# Side-chain swaps in a nanobody against a bacterial DUF4258 protein

The starting design was a 118-residue nanobody (VHH) that had no well-defined position on its target, a bacterial DUF4258 domain-containing protein. All structures here were modeled, and the effects on binding were estimated from them without any experimental test.

Target sequence: MQRVIVTDHARKRLYDLRQDRISVNDIEAAAHEIPGHIPTATRFRGFVARSGRVFDLVIKDIATGRLVITIIGK

Starting nanobody: EVQLVESGGGLVQPGGSLRLSCAASGFTFSSGFMSWVRQAPGKGLEWIGRIYSDGSTKYNPSLQSLVTISRDNSKNTLYLQMNSLRAEDTATYYCARANSSGTYLLYWGQGTTVTVSS

Predicted structure:
């Protein structure tokens, strides 16, 4: 399974979003749902957290894994 | 191309019921996993539930007593039945086609607005 790397920026967004019921596990699972190679920072929309909250990811694939740049709570 | 069109929204009194429809085209509907999502004014998107190709369902636990999702594969139509509506159920309701896990909502409709008010 491709390694998912959650940036310090994305982790800060999680801290700010904890009241919105989106967890690190939700972000890692969502990142794994995105097929193919993503060479540039790209927003993917419409992931469902276990809590039922919907969010978007901005990700980019790098040599060491799939980088989660930021999260957008919907 | 995938198209999803919601309908059936409108004004309803508190305690009332409403059935929303979603007409689907551009994919094999009978094999698709489908979801309903809503957004109240000024609030985030809230997932309501999903229906799998075999007709089984999963619901957001906070809403499961209020809603029923069904499908009619012969009409390429997804339904959301809502009962005992309250003011906080005022929202735009979207249907969406999900991926094979059911958690990534790939295609969205434009939404239909439900207003619960006396």
């Amino acid at each position: 399974m491709q390694r998912v790397i959650v940036t310090d920026h994305a982790r800060k967004r999680l801290y700010d979003l904890r009241q919105d019921r989106i967890s690190v596990n939700d972000i890692e699972a969502a990142a794994h749902e995105i097929p193919g190679h993503i060479p540039t920072a790209t927003r993917f929309r419409g992931f469902v957290a276990r809590s039922g909250r919907v969010f978007d990811l901005v990700i980019k694939d790098i040599a060491t894994g799939r980088l989660v740049i930021t999260i957008i709570g919907k | 191309e995938v198209q999803l069109v919601e309908s059936g929204g409108g004004l309803v009194q508190p305690g009332g019921s409403l059935r929303l429809s979603c007409a689907a085209s551009g994919f094999t509907f009978s094999s698709g996993f489908m979801s309903w999502v809503r957004q109240a004014p000024g609030k985030g998107l809230e997932w309501i539930g999903r229906i799998y190709s075999d007709g089984s369902t999963k619901y957001n636990p906070s809403l499961q007593s209020l809603v029923t999702i069904s499908r009619d594969n012969s009409k390429n139509t997804l339904y959301l039945q809502m009962n005992s509506l309250r003011a906080e159920d005022t929202a735009t309701y979207y249907c969406a086609r999900a991926n094979s896990s059911g958690t990534y909502l790939l295609y969205w409709g434009q939404g239909t607005t439900v207003t619960v008010s006396s």

Residues are numbered sequentially along each chain, not by an antibody scheme. Each variant made one swap in the parent, meaning the best design up to that point.

## 1. S101V

The first swap put valine in place of S101 in the nanobody's CDR3, a serine with no assignable partner in the uncertain starting complex. Computed binding went down. The variant could not be placed reliably either, so no contact explained the decline.

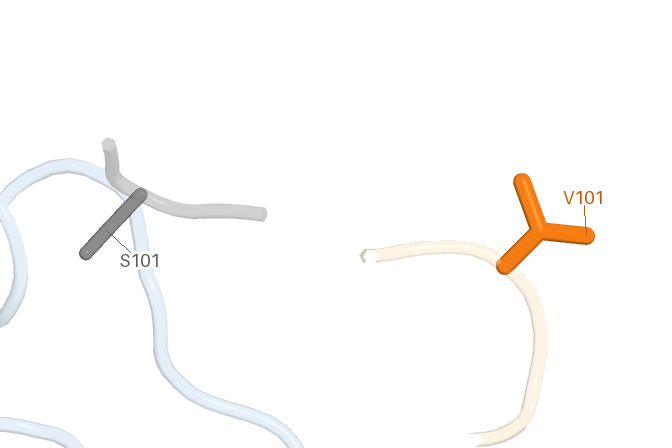
S101V, with the parent laid onto the variant's pose, the old side chain gray and the new one orange; no target residue (blue when shown) is close enough to draw. Dashes in these pictures mark polar contacts in a single prediction; the description keeps to bonds found in a majority of the models.

## 2. Y104D

Further along CDR3, Y104, also without defined contacts, became aspartate. This swap was expected to reduce affinity, and the starting design remained the parent. With a short acid replacing the aromatic ring, the binding mode was still unresolved and offered no structural explanation.

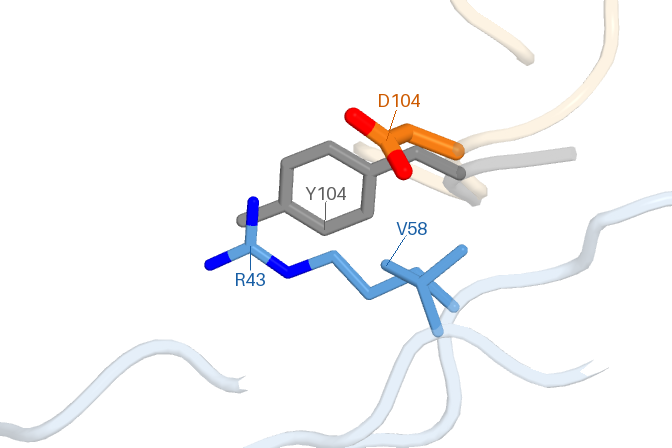
Y104D near target R43 and V58, with the parent laid onto the variant's pose.

## 3. Y104Q

The same tyrosine was next exchanged for glutamine, a neutral, flexible amide. Computed binding rose sharply, and this variant became the parent.

The nanobody now took up a defined position. Q104 hydrogen-bonded to the backbone of target R45 and rested against target F47, both in a β-strand. Glutamine probably suited this spot because its amide could reach the strand's main chain while its methylene groups offered some surface to the aromatic ring. The shorter, charged aspartate would have been poorly equipped to do both.

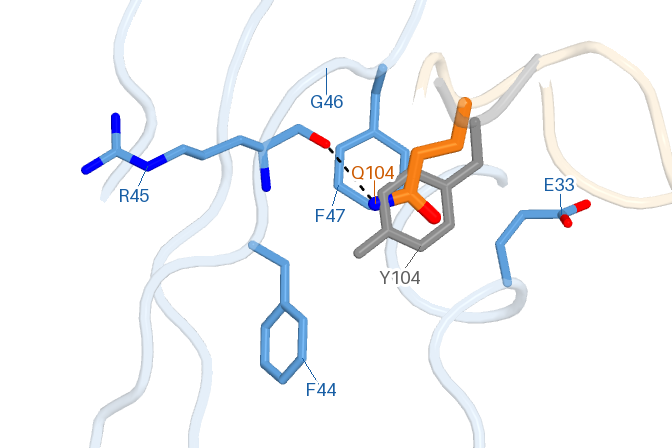
Y104Q with target E33 and the stretch from F44 to F47.

## 4. L105Y

In the new parent, CDR3 residue L105 made a main-chain hydrogen bond with the backbone of target G46 and leaned on target V48. Swapping it for tyrosine was expected to reduce affinity greatly. The complex lost its defined arrangement. Since tyrosine can offer the same backbone bond, the likelier cause was a long, rigid ring fitting poorly beside V48.

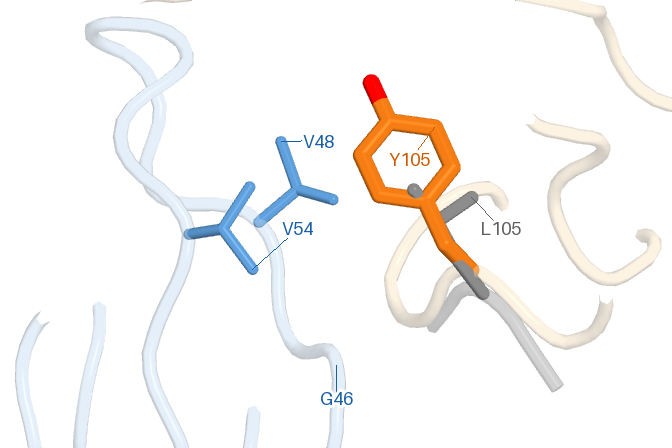
L105Y with target G46, V48 and V54.

## 5. N99Y

Tyrosine was also tried at N99, a CDR3 residue that hydrogen-bonded to E33 on a target helix. Computed binding fell steeply, and no dependable docking geometry remained. Asparagine's compact amide is a good donor to a carboxylate, and the much larger tyrosine probably could not present its hydroxyl in the same place.

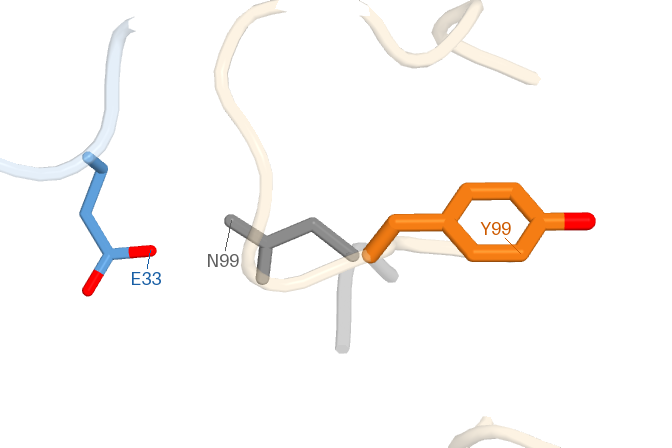
N99Y beside target E33, with the variant laid onto the parent's pose.

## 6. Q104A

This swap trimmed the nanobody's Q104, which touched the target's R45 backbone and F47, to alanine. Computed binding dropped far below the parent's, and the placement became uncertain again. A methyl group has neither the reach nor the hydrogen bonding of glutamine, which suggested that Y104Q had done more than remove an awkward ring.

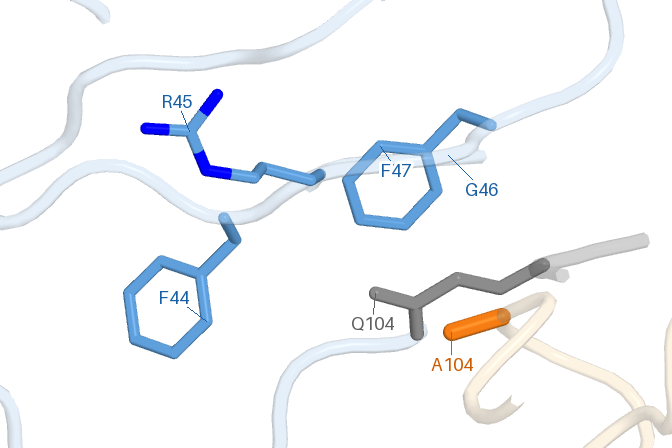
Q104A superposed on the parent's pose, with target F44, R45, G46 and F47.

## 7. S101E

The nanobody's S101, which in this parent hydrogen-bonded to target E33, became glutamate. The change was expected to reduce affinity substantially. The model no longer settled on a binding mode, plausibly because a small hydrogen-bond donor had given way to a negative charge facing another carboxylate.

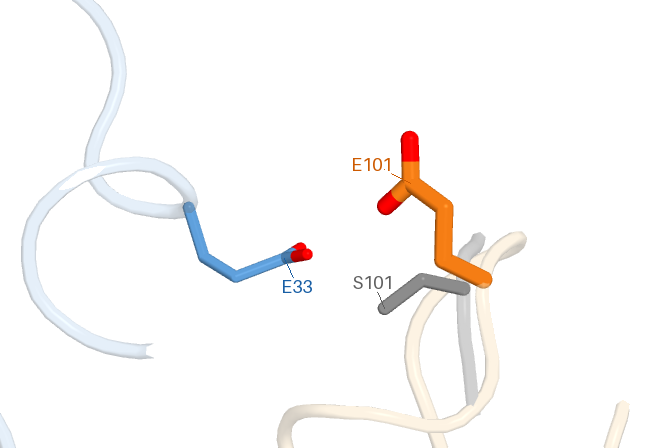
S101E beside target E33, shown in the parent's pose.

## 8. S56D

In CDR2, aspartate replaced S56, which had no persistent contact with the target. Computed binding went down a long way, and the nanobody's position became unreliable. The parent's contacts did not account for this. An effect of the added charge or a change in loop shape was possible, but neither was established.

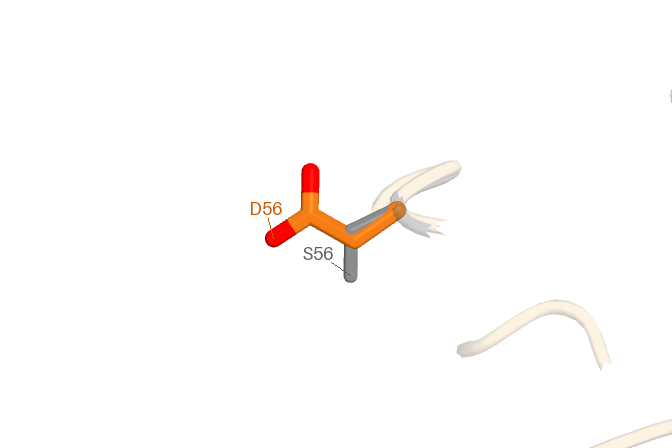
S56D laid onto the parent's pose, with no target residue near enough to draw.

## 9. L105R

Arginine took the place of the nanobody's L105, the residue paired with target G46 and lying against V48. This was expected to reduce affinity markedly. No clear interface emerged, and a long, positively charged side chain was presumably a poor substitute for leucine against a nonpolar valine.

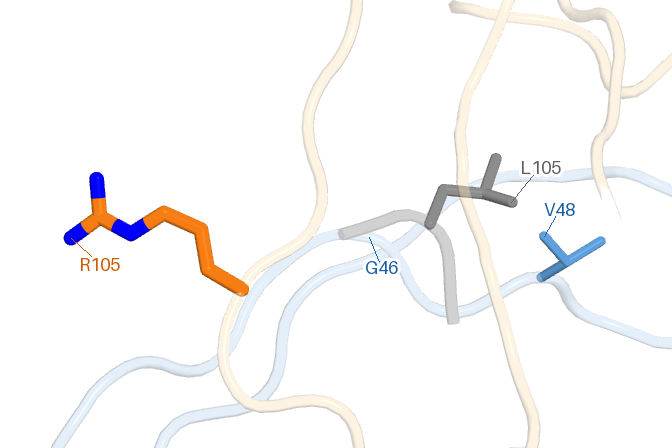
L105R with target G46 and V48, superposed on the parent's pose.

## 10. S101F

The CDR3 serine at 101, a hydrogen-bond partner of target E33, was changed to phenylalanine. Computed binding fell heavily, leaving the complex poorly defined. Phenylalanine adds bulk and has no hydroxyl to offer E33. Because it is uncharged, the result suggested that repulsion was not the only way to upset this position.

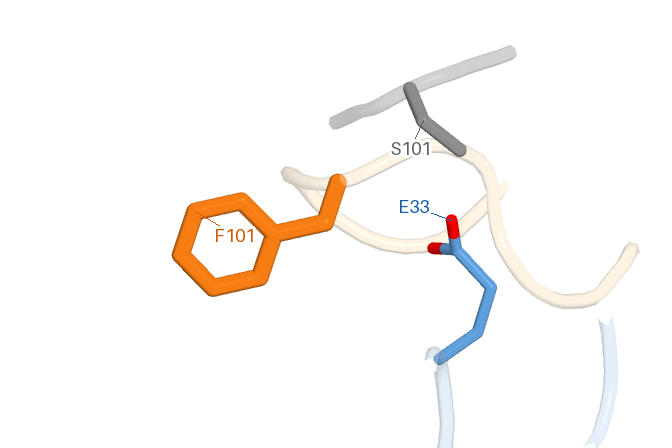
S101F near target E33, with the variant placed in the parent's pose.

## 11. L105D

This variant put aspartate at nanobody position 105, where leucine met target G46 and V48. Computed binding was much lower than the parent's. The nanobody could not be positioned with any assurance. Aspartate offers little nonpolar surface and is generally unfavorable in β-strands, so it may have weakened both the packing and the backbone pairing.

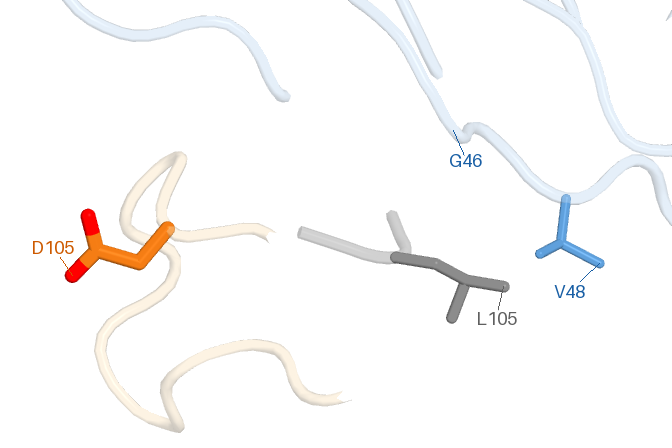
L105D in the parent's pose, alongside target G46 and V48.

## 12. F33V

The nanobody's own residue 33, a CDR1 phenylalanine with no sustained target contact, became valine. The swap was expected to enhance affinity, and F33V/Y104Q became the parent.

V33 made no lasting contact either, so direct interactions did not explain the gain. In antibody folds this part of CDR1 often lies next to CDR3, and a smaller, β-branched residue may have let that loop sit more comfortably.

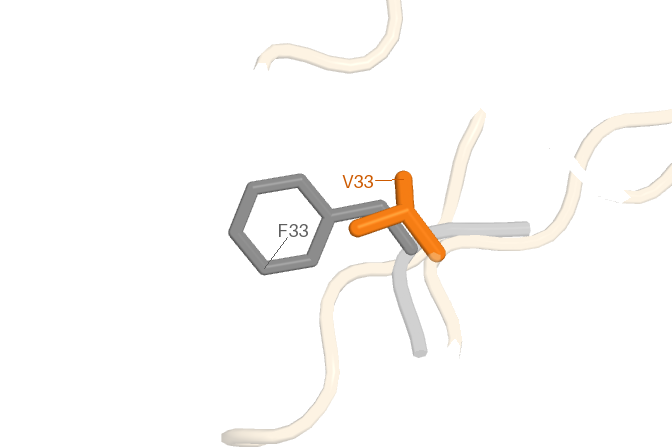
F33V in the nanobody, with no target residue close enough to show.

## 13. S101E

Glutamate was tried again at S101, now in the F33V/Y104Q parent, where the serine still hydrogen-bonded to target E33. Computed binding went down.

This time the complex stayed defined. E101 had no stable partner, and the nanobody's N99 also lost its bond to E33, while its T103 gained one. That pattern was consistent with the loop shifting to separate the like charges, with the new bond making up only part of the loss.

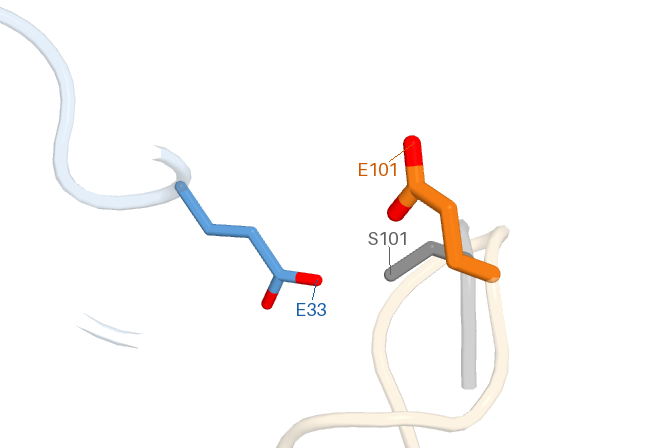
S101E with target E33.

## 14. K58Y

K58, a CDR2 lysine that did not consistently touch the target, was swapped for tyrosine. Computed binding was essentially unchanged, and the parent kept its lysine. Y58 found no regular partner either, which probably explained why trading a positive charge for an aromatic ring mattered so little.

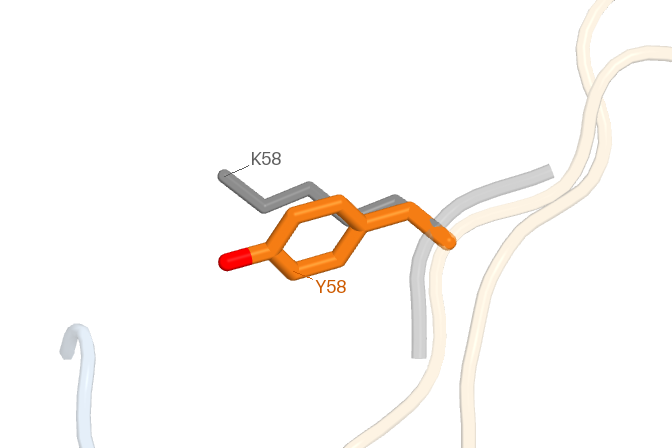
K58Y, with no target residue within drawing distance.

## 15. V33I

The nanobody's V33, which lacked a stable target contact, was enlarged to isoleucine. Predicted affinity stayed about level, so valine was retained. I33 likewise formed no persistent contact. The position seemed to accept either β-branched aliphatic residue, in keeping with an indirect benefit from losing the phenylalanine ring.

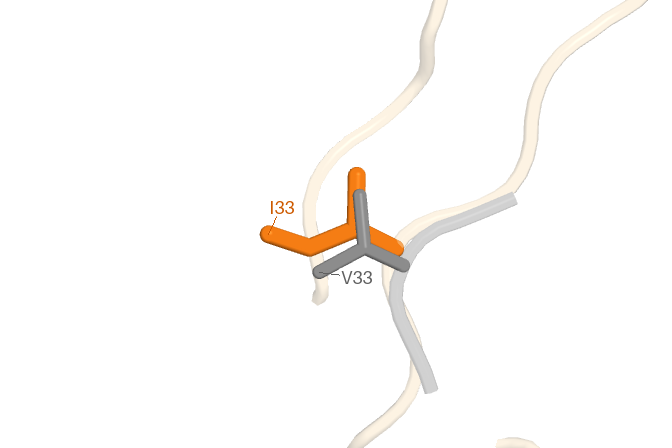
V33I in the nanobody, with no target residue near enough to appear.

## 16. L105Q

Glutamine replaced the nanobody's L105, still backbone-bonded to target G46 and in contact with V48. The swap was expected to reduce affinity.

Q105 preserved the main-chain bond and lay against both V48 and G46, so no missing contact explained the decline. The difference may have been one of chemistry: a polar amide gives up favorable interactions with water when it covers a nonpolar surface, whereas leucine benefits from burial.

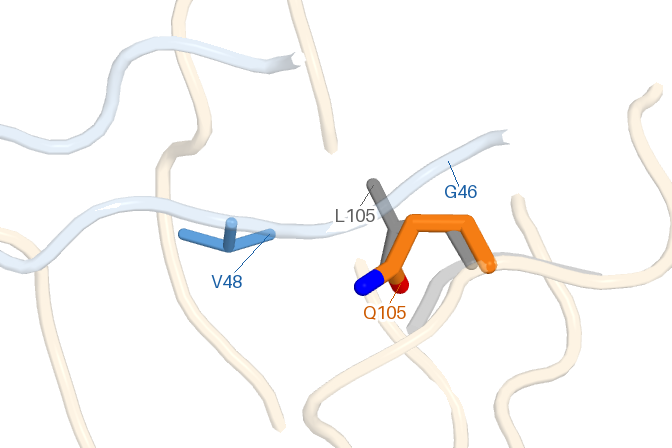
L105Q with target G46 and V48.

## 17. Q104L

Leucine was substituted for the nanobody's Q104, which bonded to the target's R45 backbone and rested on F47. Computed binding dropped sharply, and the binding mode became ambiguous. Leucine could in principle pack against an aromatic ring, but its side chain cannot hydrogen-bond. This pointed to the amide as an important part of glutamine's contribution.

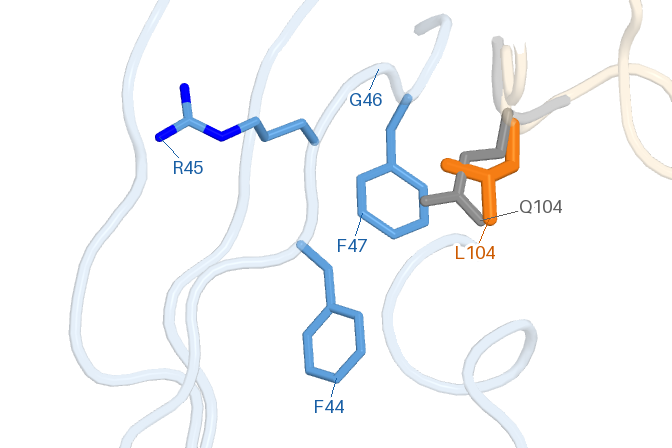
Q104L with target F44, R45, G46 and F47.

## 18. Q104E

The same glutamine, with its contacts to target R45 and F47, was changed to the similarly shaped glutamate. This was expected to reduce affinity severely, and the model gave no trustworthy placement. A charged glutamate cannot donate a hydrogen bond and is costly to bury. If Q104 donated to the R45 carbonyl, that would fit the poorer results for glutamate, aspartate, alanine and leucine, while tyrosine's hydroxyl would probably have reached too far.

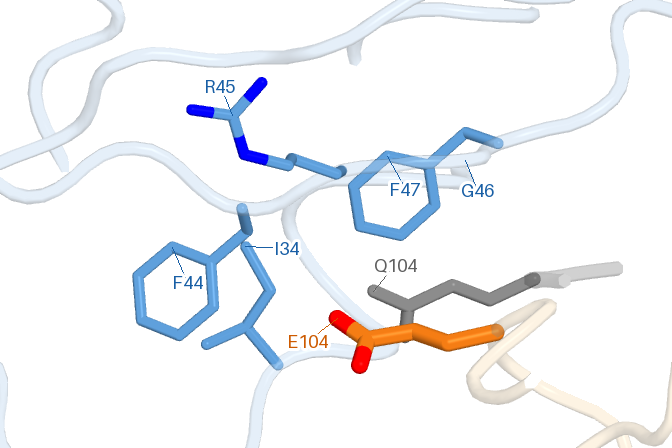
Q104E laid onto the parent's pose, with target I34 and F44 through F47.

## 19. L105E

Glutamate was also placed at nanobody position 105, where leucine engaged target G46 and V48. Computed binding fell by a wide margin, and the parent was kept.

E105 retained both contacts, and the neighboring Q104 now also touched target G46, but the bond from the nanobody's N99 to target E33 was lost. A charge against V48 was probably unfavorable in itself, and accommodating it may have disturbed the rest of CDR3.

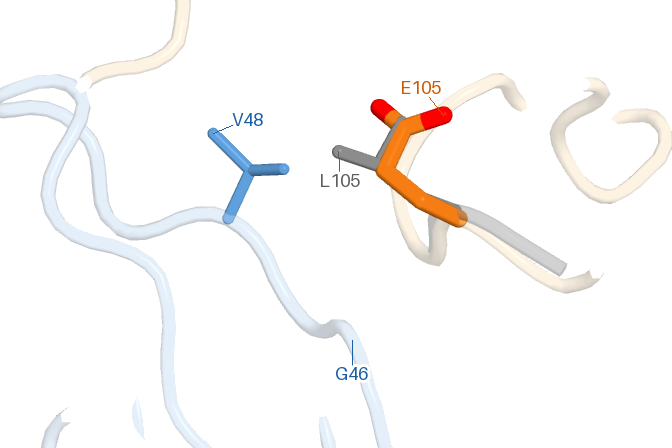
L105E with target G46 and V48.

## The best design and what the target wants

The best design overall was F33V/Y104Q: EVQLVESGGGLVQPGGSLRLSCAASGFTFSSGVMSWVRQAPGKGLEWIGRIYSDGSTKYNPSLQSLVTISRDNSKNTLYLQMNSLRAEDTATYYCARANSSGTQLLYWGQGTTVTVSS

Its computed binding was far above that of the start, although the interface was predicted with only moderate confidence.

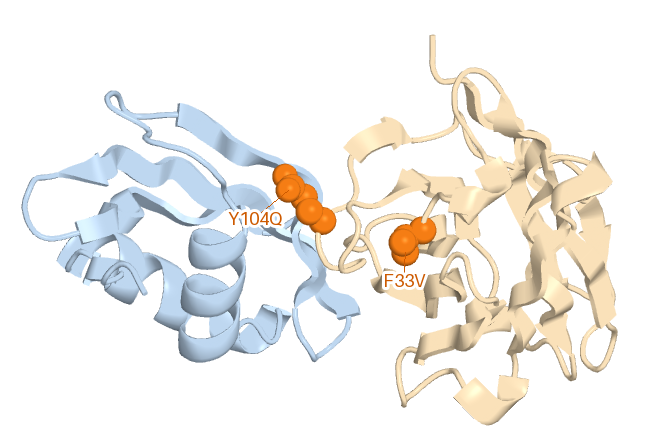
The whole F33V/Y104Q complex, with the target pale blue, the nanobody pale orange and the swapped side chains as orange spheres.

The predictions favored a binder that laid CDR3 along a target strand, with nanobody T103 and L105 pairing backbone to backbone with target V48 and G46, respectively. The framework extended this surface. Its L45 packed against target V54 and K74 and made a main-chain bond with K74, while its W47 packed against target V48 and G52 and made a main-chain bond with G52. L45, W47 and T103 were never varied, so their side-chain preferences remained open.

On the nanobody, the models preferred glutamine at 104, to meet the target's R45 backbone and F47, and nonpolar leucine at 105, against target V48. They favored the small, neutral hydrogen-bond donors N99 and S101 facing target E33. Away from the direct contacts, valine or isoleucine suited nanobody position 33, and position 58 accepted lysine or tyrosine.

The predictions argued against aromatic bulk at 99, 101, 104 or 105, against acids at 56, 101, 104 or 105, and against purely nonpolar residues at 101 or 104. Arginine and glutamine were also disfavored at 105, where keeping the backbone bond was not enough and the target appeared to want a medium-sized aliphatic side chain as well.